Reading an antibody interface on a YcfA-like protein

The binder covers a patch of a bacterial YcfA-like protein that takes in strands with exposed hydrophobic side chains, one face of a helix, and loops rich in cysteine, proline and glycine.

Target sequence: MAKYHQKKEISKAIEYAVGRGWTYEEHKRGHACGSLKCPGVCLVFVSSTPRNAGNHAKDIRRKIDNCPCGT

Starting antibody Fv: VH: EVQLVQSGAEVKKPGASVKVSCKASGYTFTDHNMHWVRQAPGQGLEWIGYIRLKKGRTYYRRKFQGRVTMTADTSTSTVYMELSSLRSEDTAVYYCARTGSTIDTRRSLPYWGQGTLVTVSS VL: DVQVTQSPSSLSASVGDRVTITCRSSQSIEDEYGMVLISWYLHKPGKAPQLLIYEDSNRASGVPDRFSGSGSGTDFTLTISSLQPEDFATYYCQQAYWGEFTFGQGTKVEIK

The predicted pose of the binder on its target:
Amino acid sequence: MAKYHQKKEISKAIEYAVGRGWTYEEHKRGHACGSLKCPGVCLVFVSSTPRNAGNHAKDIRRKIDNCPCGT
Amino acid sequence: EVQLVQSGAEVKKPGASVKVSCKASGYTFTDHNMHWVRQAPGQGLEWIGYIRLKKGRTYYRRKFQGRVTMTADTSTSTVYMELSSLRSEDTAVYYCARTGSTIDTRRSLPYWGQGTLVTVSS
Amino acid sequence: DVQVTQSPSSLSASVGDRVTITCRSSQSIEDEYGMVLISWYLHKPGKAPQLLIYEDSNRASGVPDRFSGSGSGTDFTLTISSLQPEDFATYYCQQAYWGEFTFGQGTKVEIK
């Protein structure tokens, strides 16, 4: 199992965010397995069972790159 | 004690600009983001955007993009919001509001200024 | 843009009543993973809004335990277990999604 997520692409997207100063919090409820929170206001949810891992990972990276907190 | 004290009421004509100030005290000014929220008469609360004081970066709701500018003066611990090209529908009470201190409270607004009435009339 | 809808828009209640206000985000309709975080506020005329609940269910400092928040995903509820005279106000939910905040249109709670 990769460091943060069963799907390697998504685990790498989370690692990318953490490397940019985001915090990853795992969820105990619902179908989302966690959330990424920047030091400011930005928030990105992560699915534990995404229908397409590659697309979900790209979406996560896009949201992180476009958040005012990250840049 | 966290305090946010805003400038006084303003009356403006359509097409003018207004600059509302929000002086902060009781905390380290640059450690927290400052948001602006307004309420038009008979309407609900409307989020305008925020300024990230540590980096001087801003984010504005799309509706206000191009008309709003948020700035800060760290020497006086004061945030400003300027709204240009005023219309009658911009008549509202404008609030500054600060986020919480922790990662879990930064997506809520526990501290608010007293509000500033801006009236736009011909 | 993402909409946040409250229900009801207004209600009349008596002191001691249980009051329930709901908040629904359109984010889940447009985003496969559309979860949001919700805060709740109380707002009285002539005063600044007051934070009641943050991150769906956590009471803010000094908020009485008759106020509770619940829900997840895109459907959320504020409950006042026993309405008090000081609770007559307009209540707002506030969504946090990505880098934006959105307020619901408000729910006015009036004395019957």

Binder residues are marked heavy or light, and unmarked residues belong to the target. Numbering is sequential along each chain. All structures are computer models, and all binding effects are predicted from them rather than measured. Each mutant is made from, and compared with, the best design so far, called the reference.

Problem: Suppose light M35P replaces the CDR-L1 methionine lying against target A32 and F45. What happens to binding?

Solution: It is predicted to weaken sharply, and no reliable pose emerges. Proline probably cannot reach this hydrophobic patch and may distort the loop.

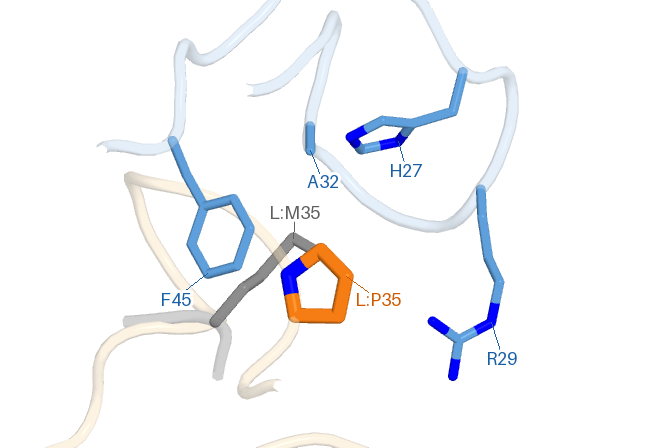
Light M35P near target R29, A32 and F45, with the old side chain gray, the new one orange and target residues blue. Throughout, dashed lines are the polar contacts of just the one model drawn; a bond that most other predictions lack is treated as absent in the text.

Problem: Is heavy R52N harmful or helpful? This CDR-H2 arginine rests against target C69 and hydrogen-bonds to its backbone.

Solution: Harmful, the prediction suggests. The new contacts are uncertain, but asparagine may be too small to cover the cysteine.

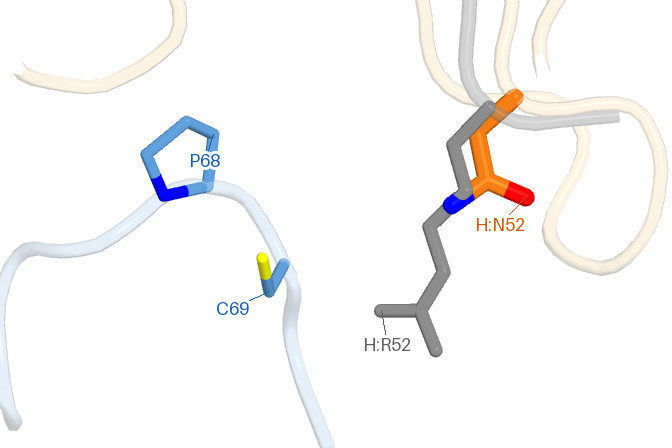
Heavy R52N beside target P68 and C69.

Problem: How should heavy R52Y with heavy R107Q rank against the reference? The first arginine meets target C69. The second, in CDR-H3, touches K37 and V41 and hydrogen-bonds to the backbone of C38, G40, V41 and C42.

Solution: Far below it in predicted binding, with no dependable pose. This pair alone cannot show which mutation is responsible.

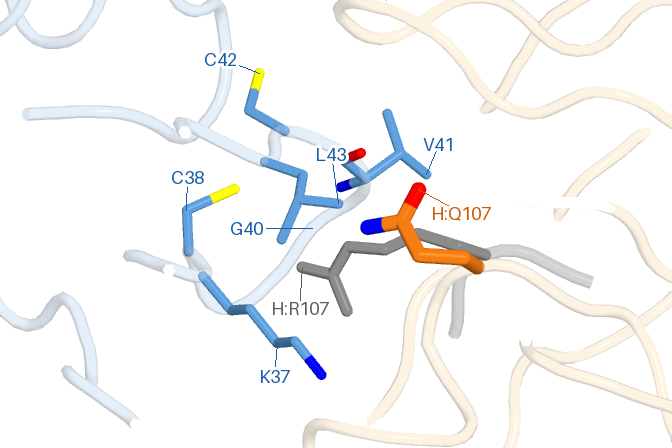
Heavy R107Q among target K37, C38, G40, V41 and C42.

Problem: Suppose light Y33G is introduced. This CDR-L1 tyrosine sits against target S47, P50 and H56 and hydrogen-bonds to the R51 backbone. What happens to binding?

Solution: It is expected to weaken. The model cannot place the mutant with confidence, but glycine presumably leaves the ring's space empty and loosens the loop.

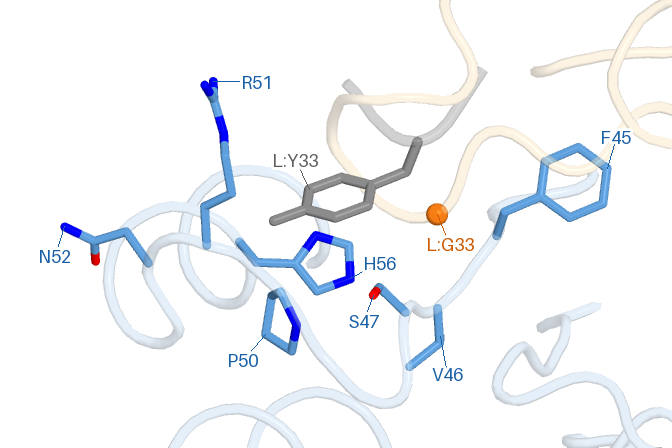
Light Y33G near target S47, P50, R51 and H56.

Problem: Is heavy Y50F with light E55D harmful or helpful? The CDR-H2 tyrosine contacts target V41, and the CDR-L2 glutamate forms a salt bridge with K37.

Solution: Very harmful, by prediction, and the pose is unresolved. Both mutations look conservative, yet the missing hydroxyl, the acid's shorter reach, or both may matter.

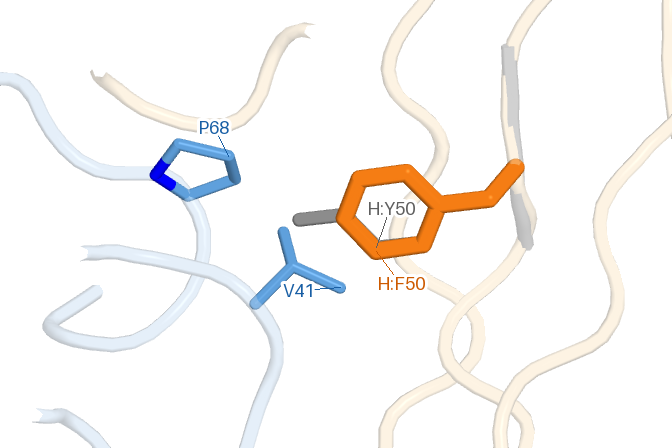
Heavy Y50F laid onto the reference pose, near target V41 and P68.

Problem: Where should heavy Y59E with light Y97R rank? The first tyrosine, in CDR-H2, leans on target P68, while the second, in CDR-L3, hydrogen-bonds to K63.

Solution: Far below the reference in computed binding. No clear pose separates the effects. Glutamate may cover proline poorly, and arginine may repel the lysine.

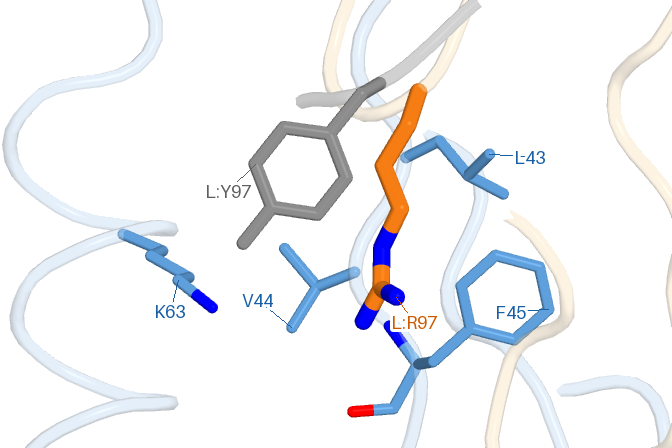
Light Y97R laid onto the reference pose, near target L43, F45 and K63.

Problem: Suppose heavy R107Q is made alone, replacing the arginine that touches target K37 and V41 and bonds to the nearby backbone. What happens to binding?

Solution: It is predicted to fall steeply, leaving no trustworthy pose. This mutation could therefore account for the earlier pair's loss. Glutamine can hydrogen-bond, but perhaps fills this site poorly.

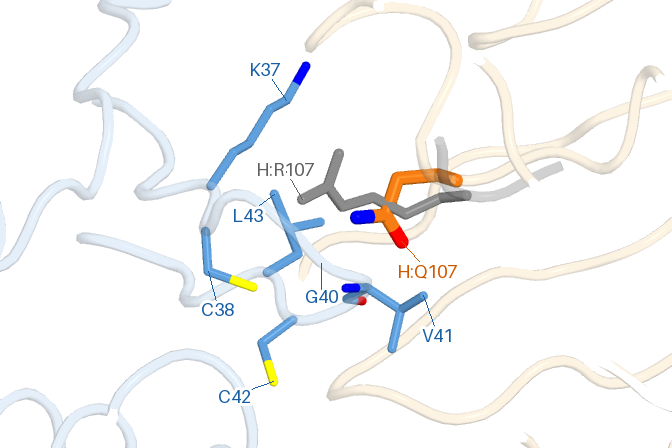
Heavy R107Q beside target K37, G40, V41 and C42.

Problem: Is heavy D104Y harmful or helpful? This CDR-H3 aspartate forms a salt bridge with target K37 but lies near the like-charged E25.

Solution: Strongly harmful, the calculation indicates. The new contacts are unknown, but losing the bridge and adding bulk probably outweigh any relief from repulsion.

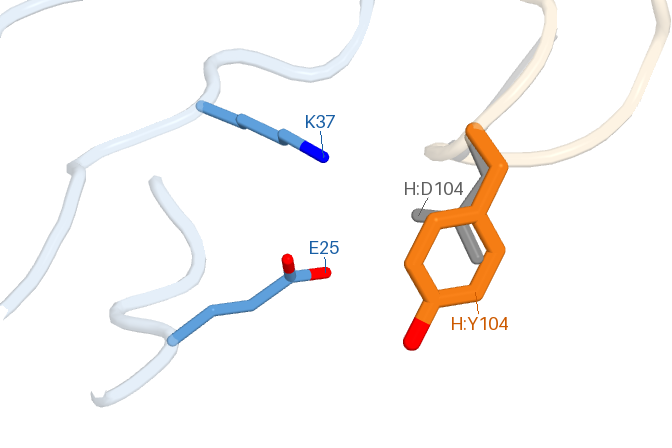
Heavy D104Y laid onto the reference pose, near target E25 and K37.

Problem: How should light F101Y rank, given that this CDR-L3 phenylalanine touches target V41?

Solution: Far below the reference in predicted binding, without a convincing pose. The only addition is a hydroxyl, which may lack room or a polar partner beside the valine.

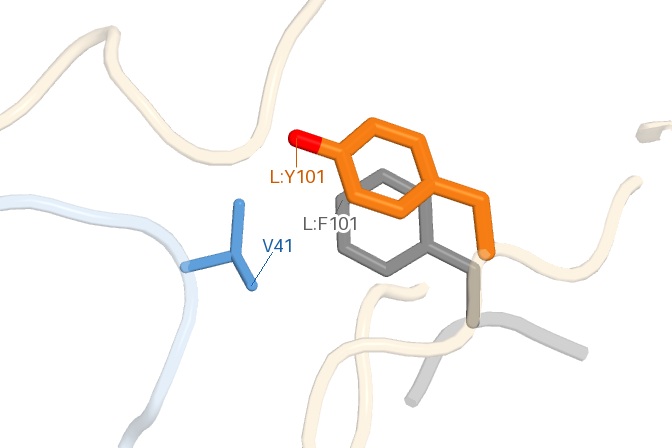
Light F101Y next to target V41.

Problem: Suppose light Y33M replaces the tyrosine that meets target S47, P50, H56 and the R51 backbone. What happens to binding?

Solution: It is expected to weaken, and the geometry is uncertain. Together with the glycine mutant, this suggests that the site prefers a flat ring, which flexible hydrophobic bulk cannot replace. The starting design remains the reference.

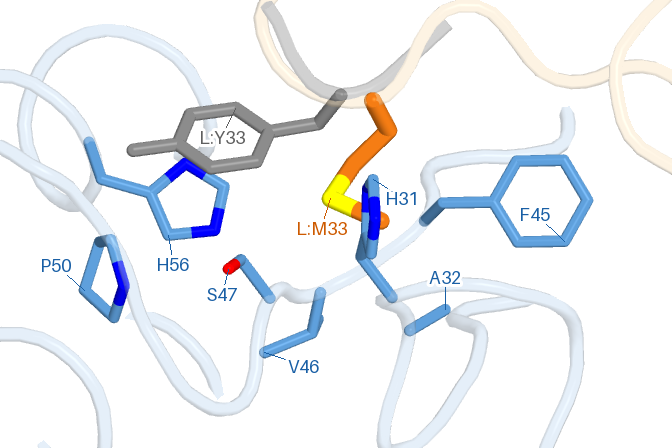
Light Y33M near target F45, S47, P50 and H56.

Problem: Is heavy R52Y alone harmful or helpful? It replaces the arginine that contacts target C69 and bonds to its backbone.

Solution: Helpful, according to the prediction. Tyrosine gives up the hydrogen bond but lies against both P68 and C69. A broad ring probably suits this nonpolar surface better than arginine or the small asparagine. This mutant becomes the reference.

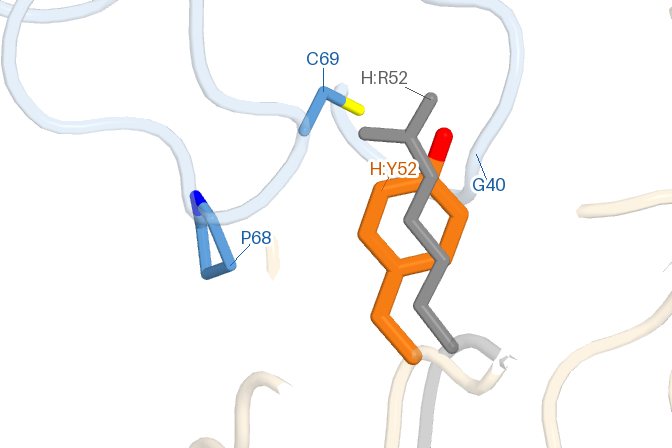
Heavy R52Y beside target G40, P68 and C69.

Problem: How should light I29E with light Y33F rank? Both are in CDR-L1. In the current reference, the isoleucine has no steady target contact and the tyrosine touches S47.

Solution: Above the reference in predicted binding, so both mutations carry forward. Phenylalanine meets S47 and H56, while glutamate makes no lasting contact. Keeping a ring probably preserves the fit, but this comparison cannot assign credit.

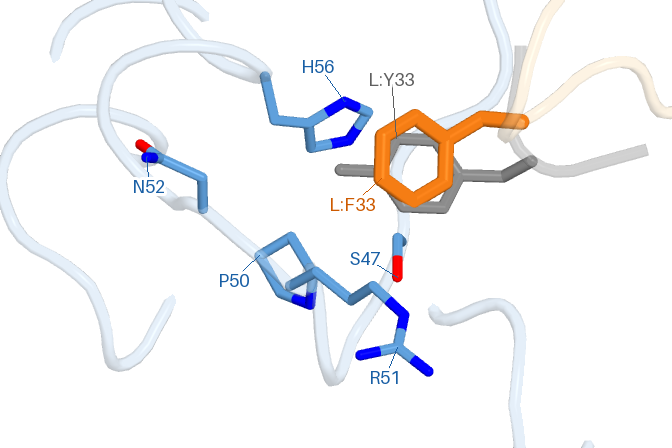
Light Y33F near target S47, P50 and H56.

Problem: Suppose light G99N replaces a CDR-L3 glycine that only grazes target V41 and C42. What happens to binding?

Solution: Little change is predicted, and the reference stays. Asparagine contacts C42 and P68, and heavy Y52 reaches G40. Heavy Y50 and heavy Y59 lose P68, while the charge of heavy R107 is no longer close to K37. Gains and losses plausibly cancel.

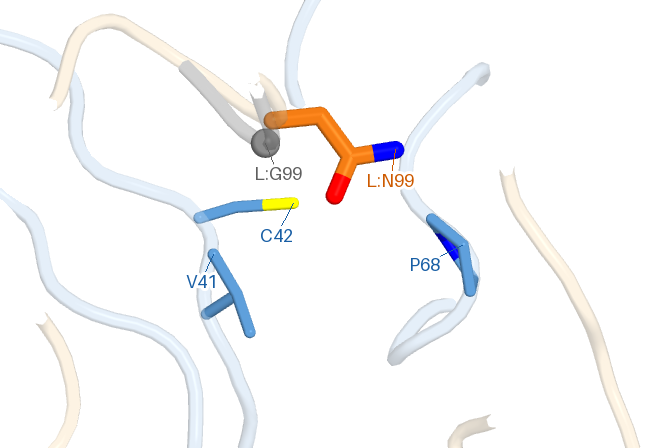
Light G99N beside target V41, C42 and P68.

Problem: Is light F33Y harmful or helpful? It returns a hydroxyl to the ring lying against target S47 and H56.

Solution: Helpful, by prediction, and it is kept. Tyrosine adds contact with P50 and a hydrogen bond to the R51 backbone. These apparently outweigh heavy K55 losing its bond to the T71 backbone and heavy R57 losing contact with P68. Only light I29E now distinguishes the reference from the heavy R52Y mutant, so that glutamate seems useful too, though its contacts do not explain why.

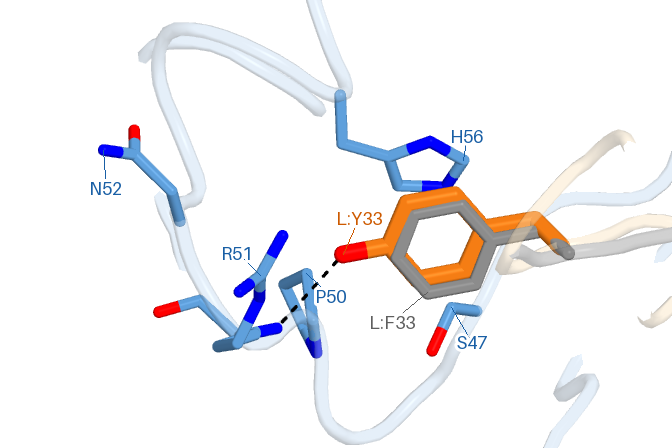
Light F33Y among target S47, P50, R51 and H56.

Problem: Where should heavy N33R rank? This CDR-H1 asparagine just brushes target G40 and V41.

Solution: Far below the reference in computed binding, with no settled pose. A long, charged side chain may crowd the target loop or the binder residues around it.

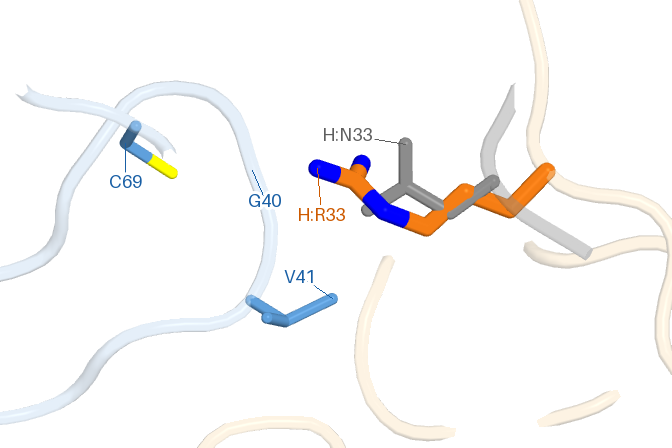
Heavy N33R near target G40, V41 and C69.

Problem: Suppose heavy R107H is introduced. The arginine now touches target V41, L43 and the like-charged K37, and bonds to the backbone of G40, V41 and C42. What happens to binding?

Solution: It is predicted to stay about level, so the reference is unchanged. Histidine keeps the packing but bonds only to V41. Heavy Y52 gains G40, and heavy I103 gains T23 and E25. Heavy R106 and light Y33 lose their bonds to the target backbone, and light M35 loses R29. The ring may fill the site better than glutamine while easing repulsion from K37.

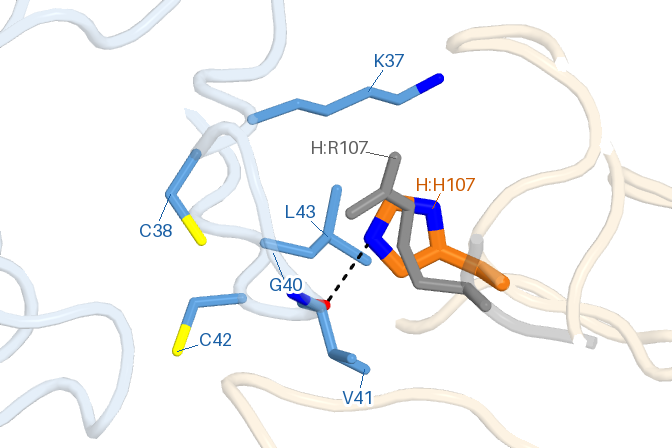
Heavy R107H beside target K37, V41 and L43.

Problem: Is heavy Y52S with light D31W harmful or helpful? The tyrosine covers target C69, and the CDR-L1 aspartate forms a salt bridge with K63 near the like-charged D59.

Solution: Severely harmful, the model predicts, and it offers no firm pose. Lost cover over C69, a broken salt bridge or tryptophan's bulk could each contribute.

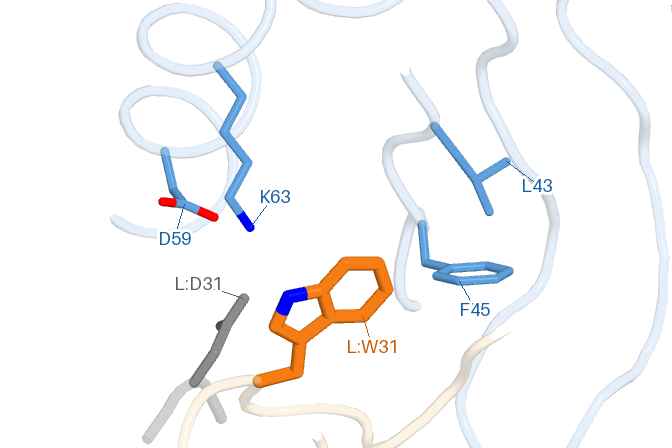
Light D31W near target L43, F45, D59 and K63.

The best design overall carries heavy R52Y and light I29E. Its predicted binding is far better than that of the start, and its interface is modelled with moderate confidence.

Final design: VH: EVQLVQSGAEVKKPGASVKVSCKASGYTFTDHNMHWVRQAPGQGLEWIGYIYLKKGRTYYRRKFQGRVTMTADTSTSTVYMELSSLRSEDTAVYYCARTGSTIDTRRSLPYWGQGTLVTVSS VL: DVQVTQSPSSLSASVGDRVTITCRSSQSEEDEYGMVLISWYLHKPGKAPQLLIYEDSNRASGVPDRFSGSGSGTDFTLTISSLQPEDFATYYCQQAYWGEFTFGQGTKVEIK

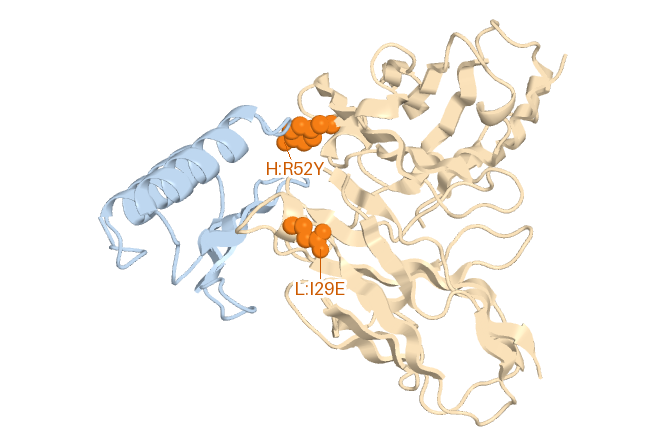
The final complex, with the target pale blue, the binder pale orange and side chains that differ from the start as orange spheres.

The predictions favor tyrosine at heavy 52, over target C69, and at light 33, where it meets S47, P50, H56 and the R51 backbone. Near K37 they favor aspartate at heavy 104, and arginine or histidine at heavy 107. Hydrophobic target residues suit nonpolar partners, with light M35 on A32 and F45 and light F101 on V41. Glutamate appears preferable at light 29.

The modelled interface also pairs light D31, light E32, light E55 and light D56 with target K63, R51, K37 and R29, respectively, and sets light W98 against K63, N66, C67 and P68, although none of these binder residues is tested alone.

The predictions disfavor proline at light 35, asparagine at heavy 52, glutamine at heavy 107, and losing either the ring at light 33 or the acid at heavy 104. Around target V41, they warn against arginine at heavy 33 and even an added hydroxyl at light 101.